# A helical minibinder against single-stranded DNA-binding protein

Our target is single-stranded DNA-binding protein, which coats and protects unpaired DNA. The site is a face of beta strands and adjoining loops, with a mixture of hydrophobic, polar and charged side chains.

The target sequence, which may represent one domain: MSETVAVRGFVATEPRHLVTEGGLPITSFRLVTTRRRYNRQSSSWEDGGTNWYTVSAFRRLAVSAADCVSKGDPVLVSGRLCLREWTGEKQGMTVEIEAESIGHDLTWGRSEFTRAAGPEGGEHPPEQSGEHPGQSAAGDAVTAPGGIPVASP

The starting minibinder, 67 residues long: HHEDIELFHKAMTLLLEFISELEEGPSEEIYERYIEKLRKRFPDNPDIVAFFVEMMRDIYEFAKAQQ

Computed backbone of the complex, before any changes:
């Protein structure tokens, strides 16, 4: 039983990456969110709470996240929310997200998108035939035709 | 990958227990104890152990910096 959630926050620990013996890529990091809420008694905004999540990504997303996400980055994460209870010396519960999507939160800056199937000579002619050109969804024109030499245009 | 994912989840549960124990403050005893638990519970999976050792270290160091 699980719910899908989307949270925004900051990457609190350096993403760690593993490829298992079975070949499964995994990337995990801690995510911190901060909410503000209005306090009627003080007539001011204050922290409404800080939530911590452990985010794990698998397969292709894990590889991309390991390349693209660093400690301190502002991100949006969506995926399956898992609440884990345990009982040891203390009872506890922590929150985990099994990510389905991770992206940089552009409220805080700019980013550059590179499509995963970019290399020519990809060993798949069928992939190359018939669908080019950015029609596959992503309106991600990452190059400026005017040759603008900004960092990561 | 069922077996890999199940193994990962078992080790993640140990990480989450570690995080909970650190909530009252960082403790080198807690850190060392959980590193030992991790190695003992997953003796045949050095890649999993290394991954979670690094996660525990990062979390412990973050908790120390908060103090």
């Amino acid at each position: 039983m699980s719910e899908t959630v989307a949270v925004r926050g900051f990457v609190a620990t350096e993403p760690r990456h593993l490829v298992t013996e079975g070949g499964l890529p995994i990337t995990s990091f801690r995510l911190v969110t901060t909410r503000r809420r209005y306090n009627r008694q003080s007539s001011s905004w204050e922290d409404g709470g800080t939530n911590w999540y452990t985010v794990s990504a698998f397969r292709r997303l894990a590889v991309s996240a390991a390349d693209c996400v660093s400690k301190g980055d502002p991100v949006l994460v969506s995926g399956r929310l898992c609440l884990r209870e345990w009982t040891g010396e203390k009872q506890g519960m922590t929150v985990e997200i099994e990510a389905e999507s991770i992206g940089h939160d552009l409220t805080w800056g700019r980013s550059e998108f590179t499509r995963a199937a970019g290399p020519e000579g990809g060993e798949h002619p069928p992939e190359q035939s018939g669908e080019h050109p950015g029609q596959s969804a992503a309106g991600d024109a990452v190059t400026a035709p005017g040759g603008i030499p900004v960092a990561s245009p | 990958h069922h077996e890999d994912i199940e193994l990962f989840h078992k080790a993640m549960t140990l990480l989450l227990e570690f995080i909970s124990e650190l909530e009252e403050g960082p403790s080198e005893e807690i850190y060392e104890r959980y590193i030992e638990k991790l190695r003992k519970r997953f003796p045949d999976n050095p890649d999993i152990v290394a991954f979670f050792v690094e996660m525990m270290r990062d979390i412990y160091e973050f908790a120390k910096a908060q103090q």

All structures and all shifts in binding here come from computation, and no experiment has checked them. The binder lays its first and third helices against the site. Each trial mutates the working design, the best binder so far, and is compared with it.

## The start of helix 1 and its neighbor on helix 3

Trial 1 pairs D4A with F51L and scores far below the working design. The binder's Asp4 hydrogen-bonds to target Thr20 and the backbone of Gly22, while its Phe51 lies across target Arg16, His17, Leu18 and Ser28. Alanine cannot make those bonds, and leucine offers less flat surface. The variant has no reliable placement, and we cannot separate the two effects.

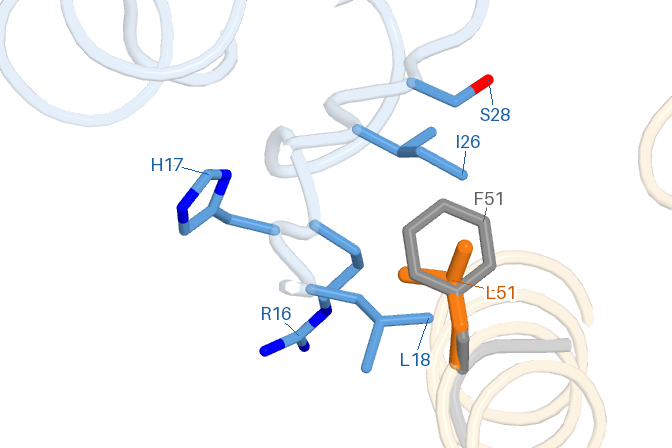
F51L beside target Arg16, His17, Leu18 and Ser28, with the old side chain gray, the new one orange and target residues blue. In every panel, a dashed line is a polar contact in that particular model; the discussion ignores those that don't recur across predictions.

In trial 2, D4S and F8T are predicted to impair binding severely. Ser4 rests against target Leu24 and makes neither of the aspartate's hydrogen bonds. The binder's Phe8 covers target Ile26, Ser56 and Phe58, whereas the small threonine reaches only Phe58. Either loss could matter.

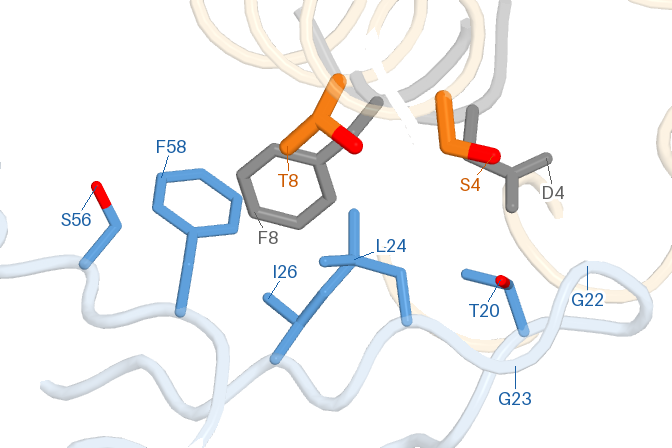
F8T and D4S near target Thr20, Gly22, Leu24, Ile26, Ser56 and Phe58.

Trial 3 takes F8L alone, and predicted affinity is lower. Leucine stays against target Ile26 but lets go of Ser56 and Phe58. Since it is still hydrophobic, I infer that this patch suits the breadth of an aromatic ring.

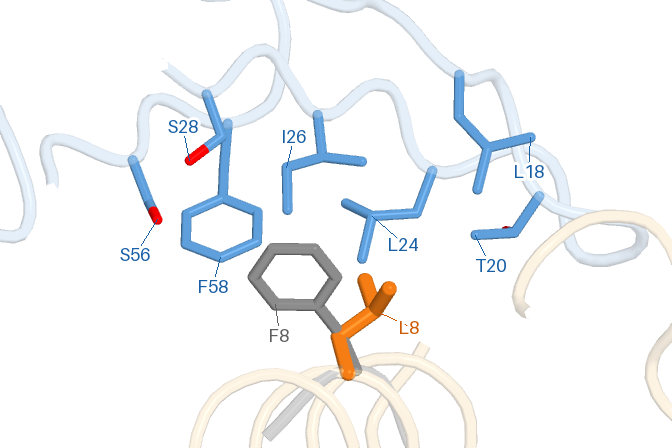
F8L with target Ile26, Ser56 and Phe58.

The I5V and F51R variant of trial 4 is far inferior by the score. Valine shortens the binder side chain that meets target Leu24, and arginine replaces the ring next to target Arg16 with a like charge. Repulsion is plausible, but the complex is too uncertain to show new contacts, and neither mutation is isolated.

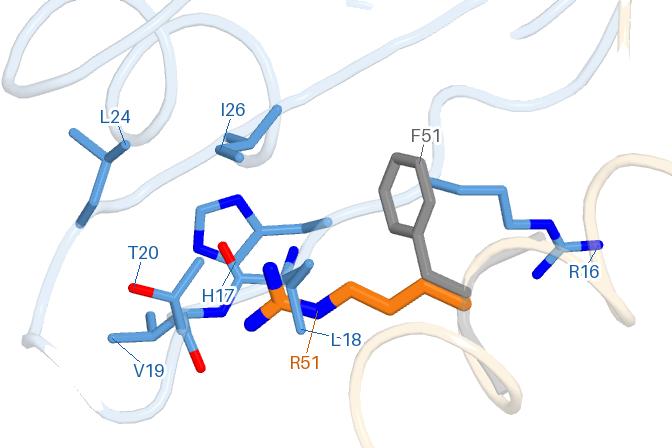
F51R near target Arg16, His17 and Leu18, with the variant laid onto the earlier design's pose.

Trial 5, D4N by itself, scores far below the working design. Asparagine still touches target Thr20, but the hydrogen bonds to Thr20 and Gly22 disappear, and the binder's His1 and Ile5 come away from target Leu24. The two side chains are nearly the same size, so the carboxylate, a strong hydrogen-bond acceptor, probably anchors this end of the helix.

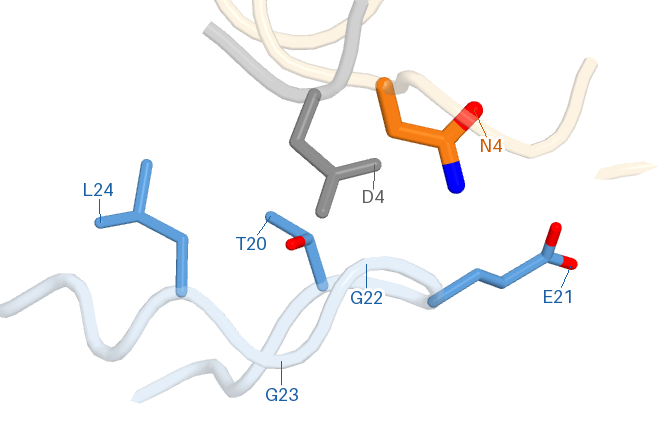
D4N beside target Thr20, Gly22 and Leu24.

## Along helix 1 and out to helix 2

With I19Y in trial 6, predicted affinity is much lower. The binder's Ile19 leans on target Arg30, and tyrosine does the same, so the contacts do not explain the drop. Perhaps there is too little room for the ring.

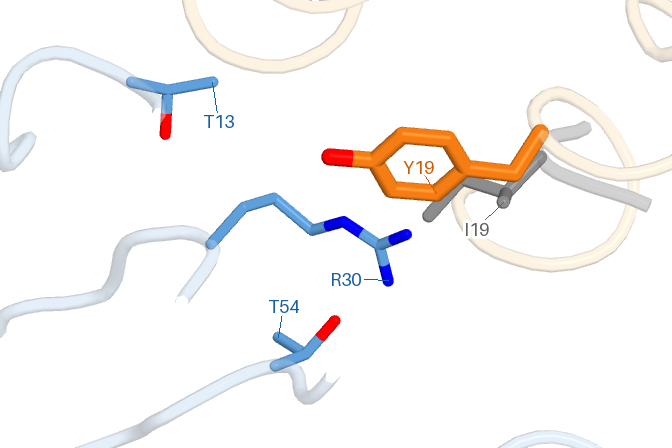
I19Y near target Thr13, Arg30 and Thr54.

Trial 7 introduces H9R, which is predicted to improve binding. The binder's histidine hydrogen-bonds to target Glu98, and arginine turns that into a salt bridge. It also brings positive charge close to target Arg80 and Arg84, but a long polar side chain reaching Glu98 seems worth that cost. This variant becomes the working design.

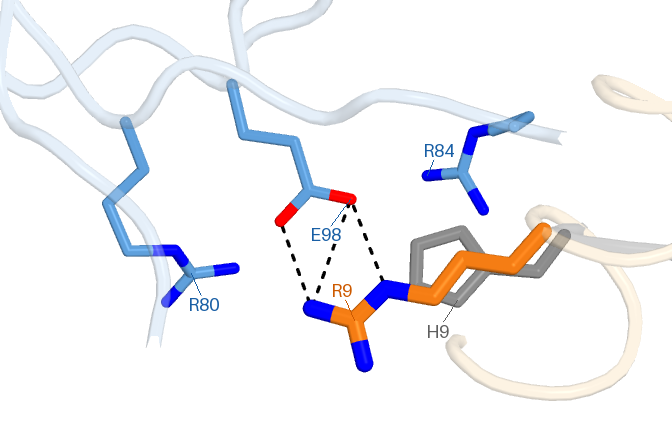
H9R among target Arg80, Arg84 and Glu98.

Trial 8 combines L16D and R33Y and scores about level. The binder's Leu16 sits against target Arg84 and Thr94. Aspartate leaves Arg84, forms a salt bridge with Arg30, hydrogen-bonds to Thr94 and touches Trp86. On helix 2, Tyr33 just grazes target Glu89, where arginine had no lasting partner. Meanwhile, the binder's Phe8 slips from target Ser56 and Phe58 toward Leu18. Gains and losses may cancel, and neither mutation is kept.

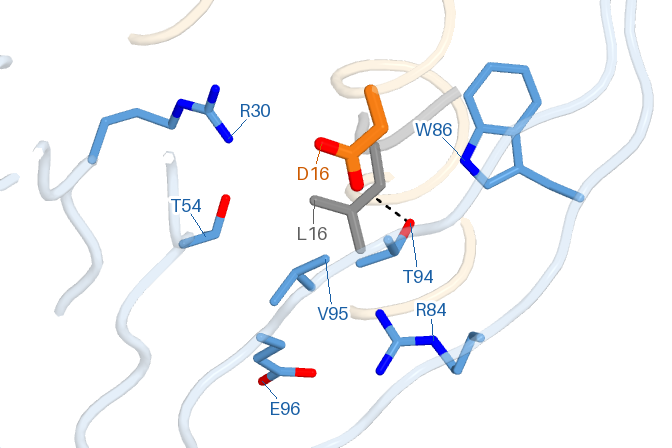
L16D with target Arg30, Arg84, Trp86 and Thr94.

R9N, in trial 9, is inferior by the score. Asparagine hydrogen-bonds to target Arg84 but loses Glu98, and the binder's Phe8 loses target Ser56. Removing the nearby like charge is apparently no compensation for a side chain too short to span this patch. Arg9 stays.

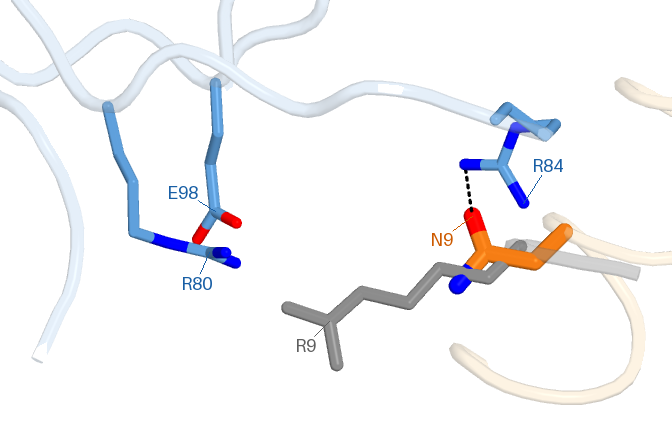
R9N among target Arg80, Arg84 and Glu98.

In trial 10, R33K leaves predicted affinity essentially unchanged. Neither arginine nor lysine at this helix 2 position holds a steady contact with the target, so exchanging one positive side chain for another has little to act on. We keep the arginine.

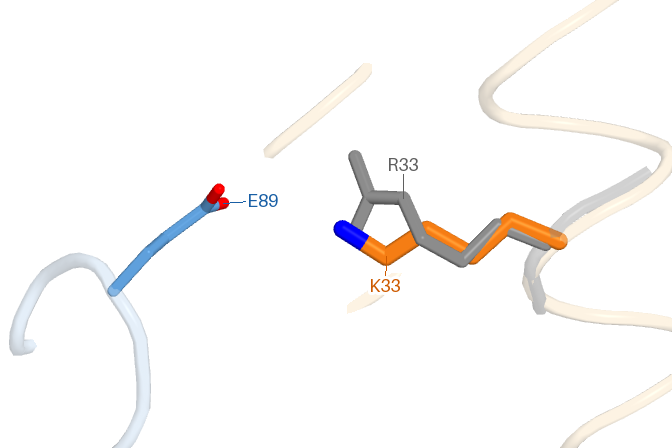
R33K with target Glu89.

## Across the strand face with helices 1 and 3

Trial 11 brings together F8Y and F62L, and it scores above the working design. The binder's Tyr8 preserves the ring's contacts with target Ile26, Ser56 and Phe58, and adds a hydrogen bond to Ser56. On helix 3, Leu62 meets target Trp52 as phenylalanine did. A hydroxyl finding a polar partner is an attractive explanation, but neither mutation is tried alone, so the credit belongs to the pair. Both are carried forward.

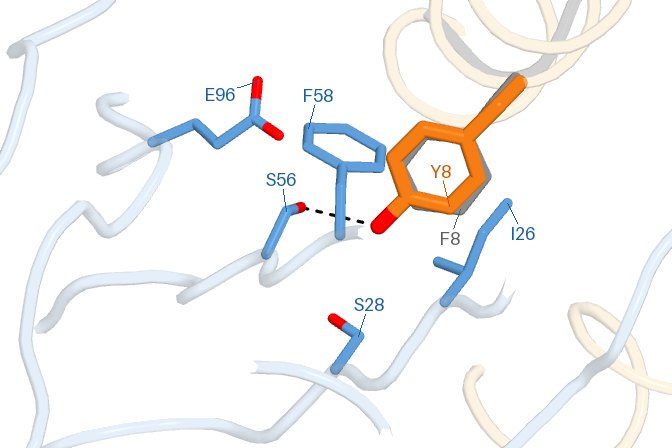
F8Y with target Ile26, Ser56 and Phe58.

For E54S with I59W, trial 12, predicted affinity is lower. Ser54 still touches target Arg16 but gives up the glutamate's salt bridge. Trp59 keeps the isoleucine's contact with target Arg30 and extends to Trp52. The added contact brings no net gain, and the bulky ring may fit poorly, though this trial cannot assign the loss to one mutation.

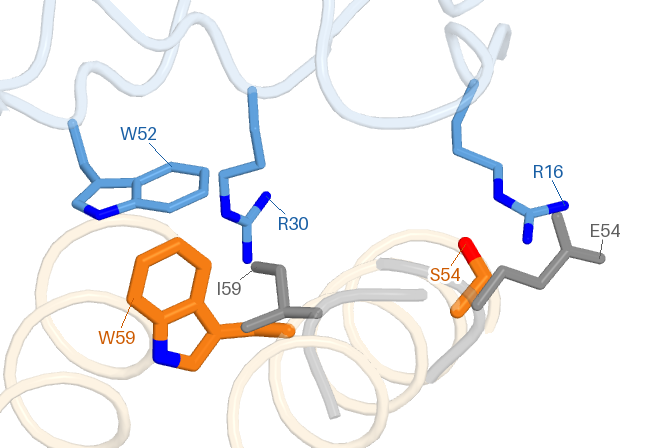
I59W and E54S near target Arg16, Arg30 and Trp52.

Trial 13, M12F plus E17W, is predicted to impair binding greatly. Binder position 12 still meets target Thr54 and Glu96, and position 17 still meets Trp86. With the same partners before and after, the contacts offer no explanation. Rigid rings may be harder to accommodate than flexible methionine and glutamate.

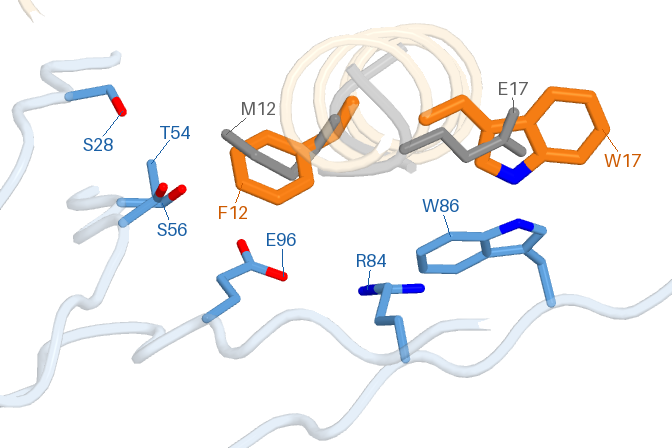
M12F and E17W near target Thr54, Trp86 and Glu96.

S20A and M55L in trial 14 score on a par with the working design. Ala20 lies against target Trp86 as serine did, and Leu55 takes over the methionine's contacts with target Arg16 and Ser28. Elsewhere, the binder's His1 trades contact with target Gly23 for a hydrogen bond to the Gly22 backbone, and its Phe51 reaches target Ile26. These similar-sized replacements seem tolerated, but are not adopted.

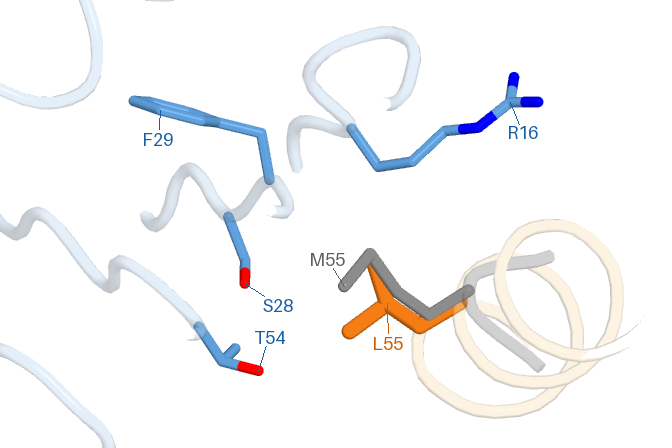
M55L beside target Arg16 and Ser28.

Trial 15 is E54Q, with no appreciable change in predicted binding. Glutamine remains against target Arg16 without the salt bridge. That bridge therefore looks dispensable, perhaps because the binder's Asp58 also pairs with Arg16. It makes lost charge a less likely cause of the result in trial 12. Glu54 remains.

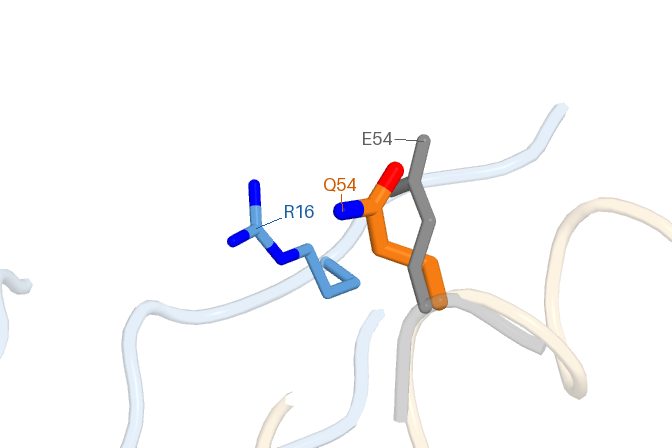
E54Q beside target Arg16.

In trial 16, L16M with M55L is neither superior nor inferior by the score. Met16 retains the leucine's contacts with target Arg84 and Thr94 and stretches to Thr54, while Leu55 again meets target Arg16 and Ser28. Both positions seem to accept either of these hydrophobic side chains, and the working design stands.

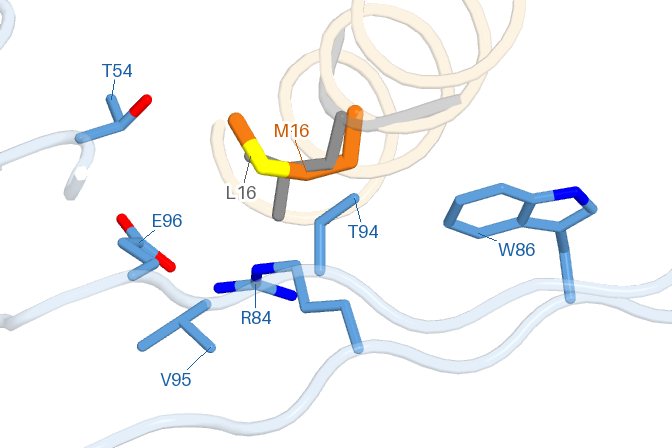
L16M with target Thr54, Arg84 and Thr94.

## Polar positions around the interface

Trial 17 joins R9Q to E54A, and predicted affinity is about the same. Gln9 only brushes target Arg84 and Glu98, and Ala54 touches target Arg16, so both positions give up their salt bridges. Glutamine also removes the like charge near target Arg80 and Arg84, which may offset its loss. Being longer than asparagine, it stays just within reach of Glu98, so length may matter as much as charge. The pair is not retained.

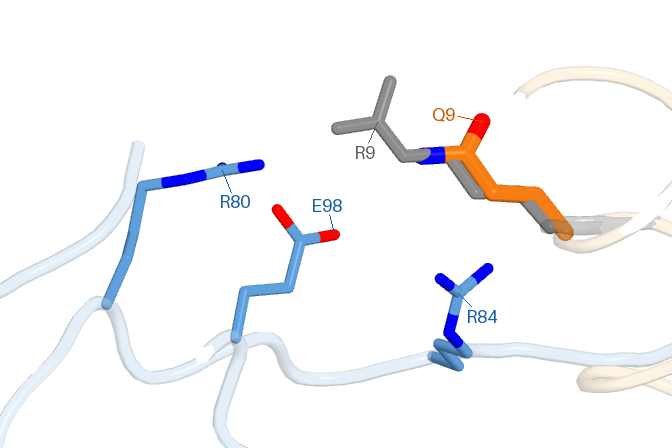
R9Q among target Arg80, Arg84 and Glu98.

H2E, in trial 18, scores much the same as the working design. Neither histidine nor glutamate at this position near the binder's amino terminus has a steady target partner, which probably explains why the added charge matters so little. His2 stays.

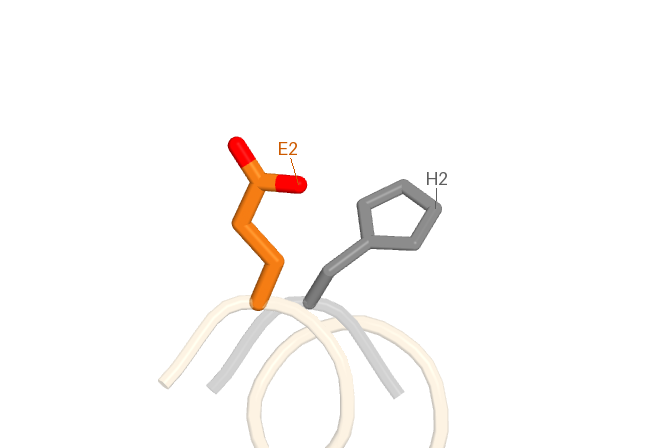
H2E, with no target residue close enough to be drawn.

## The interface as a whole

The best design is the one from trial 11, carrying F8Y, H9R and F62L. It scores far above the starting binder, and its interface is predicted with confidence.

Its sequence: HHEDIELYRKAMTLLLEFISELEEGPSEEIYERYIEKLRKRFPDNPDIVAFFVEMMRDIYELAKAQQ

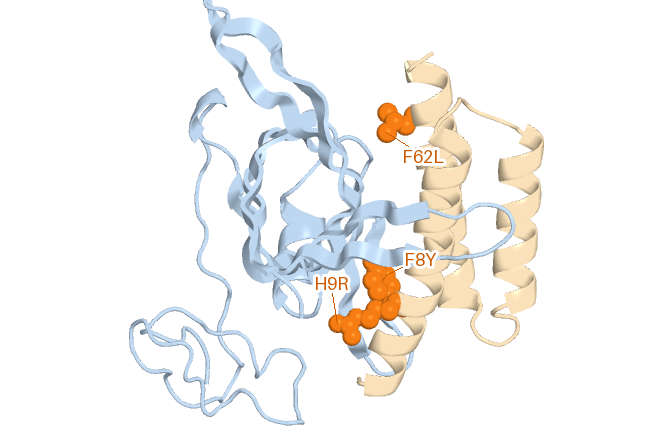
The final complex, with the target pale blue, the binder pale orange and side chains that differ from the start as orange spheres.

So what does this target want? On the binder's first helix, the predictions favor aspartate at position 4 to hydrogen-bond with target Thr20, and an aromatic ring at position 8 over target Ile26, Ser56 and Phe58. The best design has tyrosine there, bonding to Ser56. Position 9 favors a long polar side chain directed at target Glu98, with arginine the best supported.

On the third helix, the predictions support keeping Phe51 across target Arg16, His17, Leu18 and Ser28, although it is only ever changed alongside another residue. The best design also places leucine at 62 against target Trp52, and has Asp58, never varied, paired with target Arg16. Binder positions 16, 20, 54 and 55 allow some latitude, while the changes at 2 and 33 make little difference.

The predictions argue against removing the carboxylate at 4, giving up the ring at 8, or shortening 9 to asparagine. They also warn against tyrosine at 19 and, less certainly because those mutations come in pairs, against large rings at 12, 17 and 59. At those positions they favor the original Met12, Glu17, Ile19 and Ile59, which already reach the target without the extra bulk.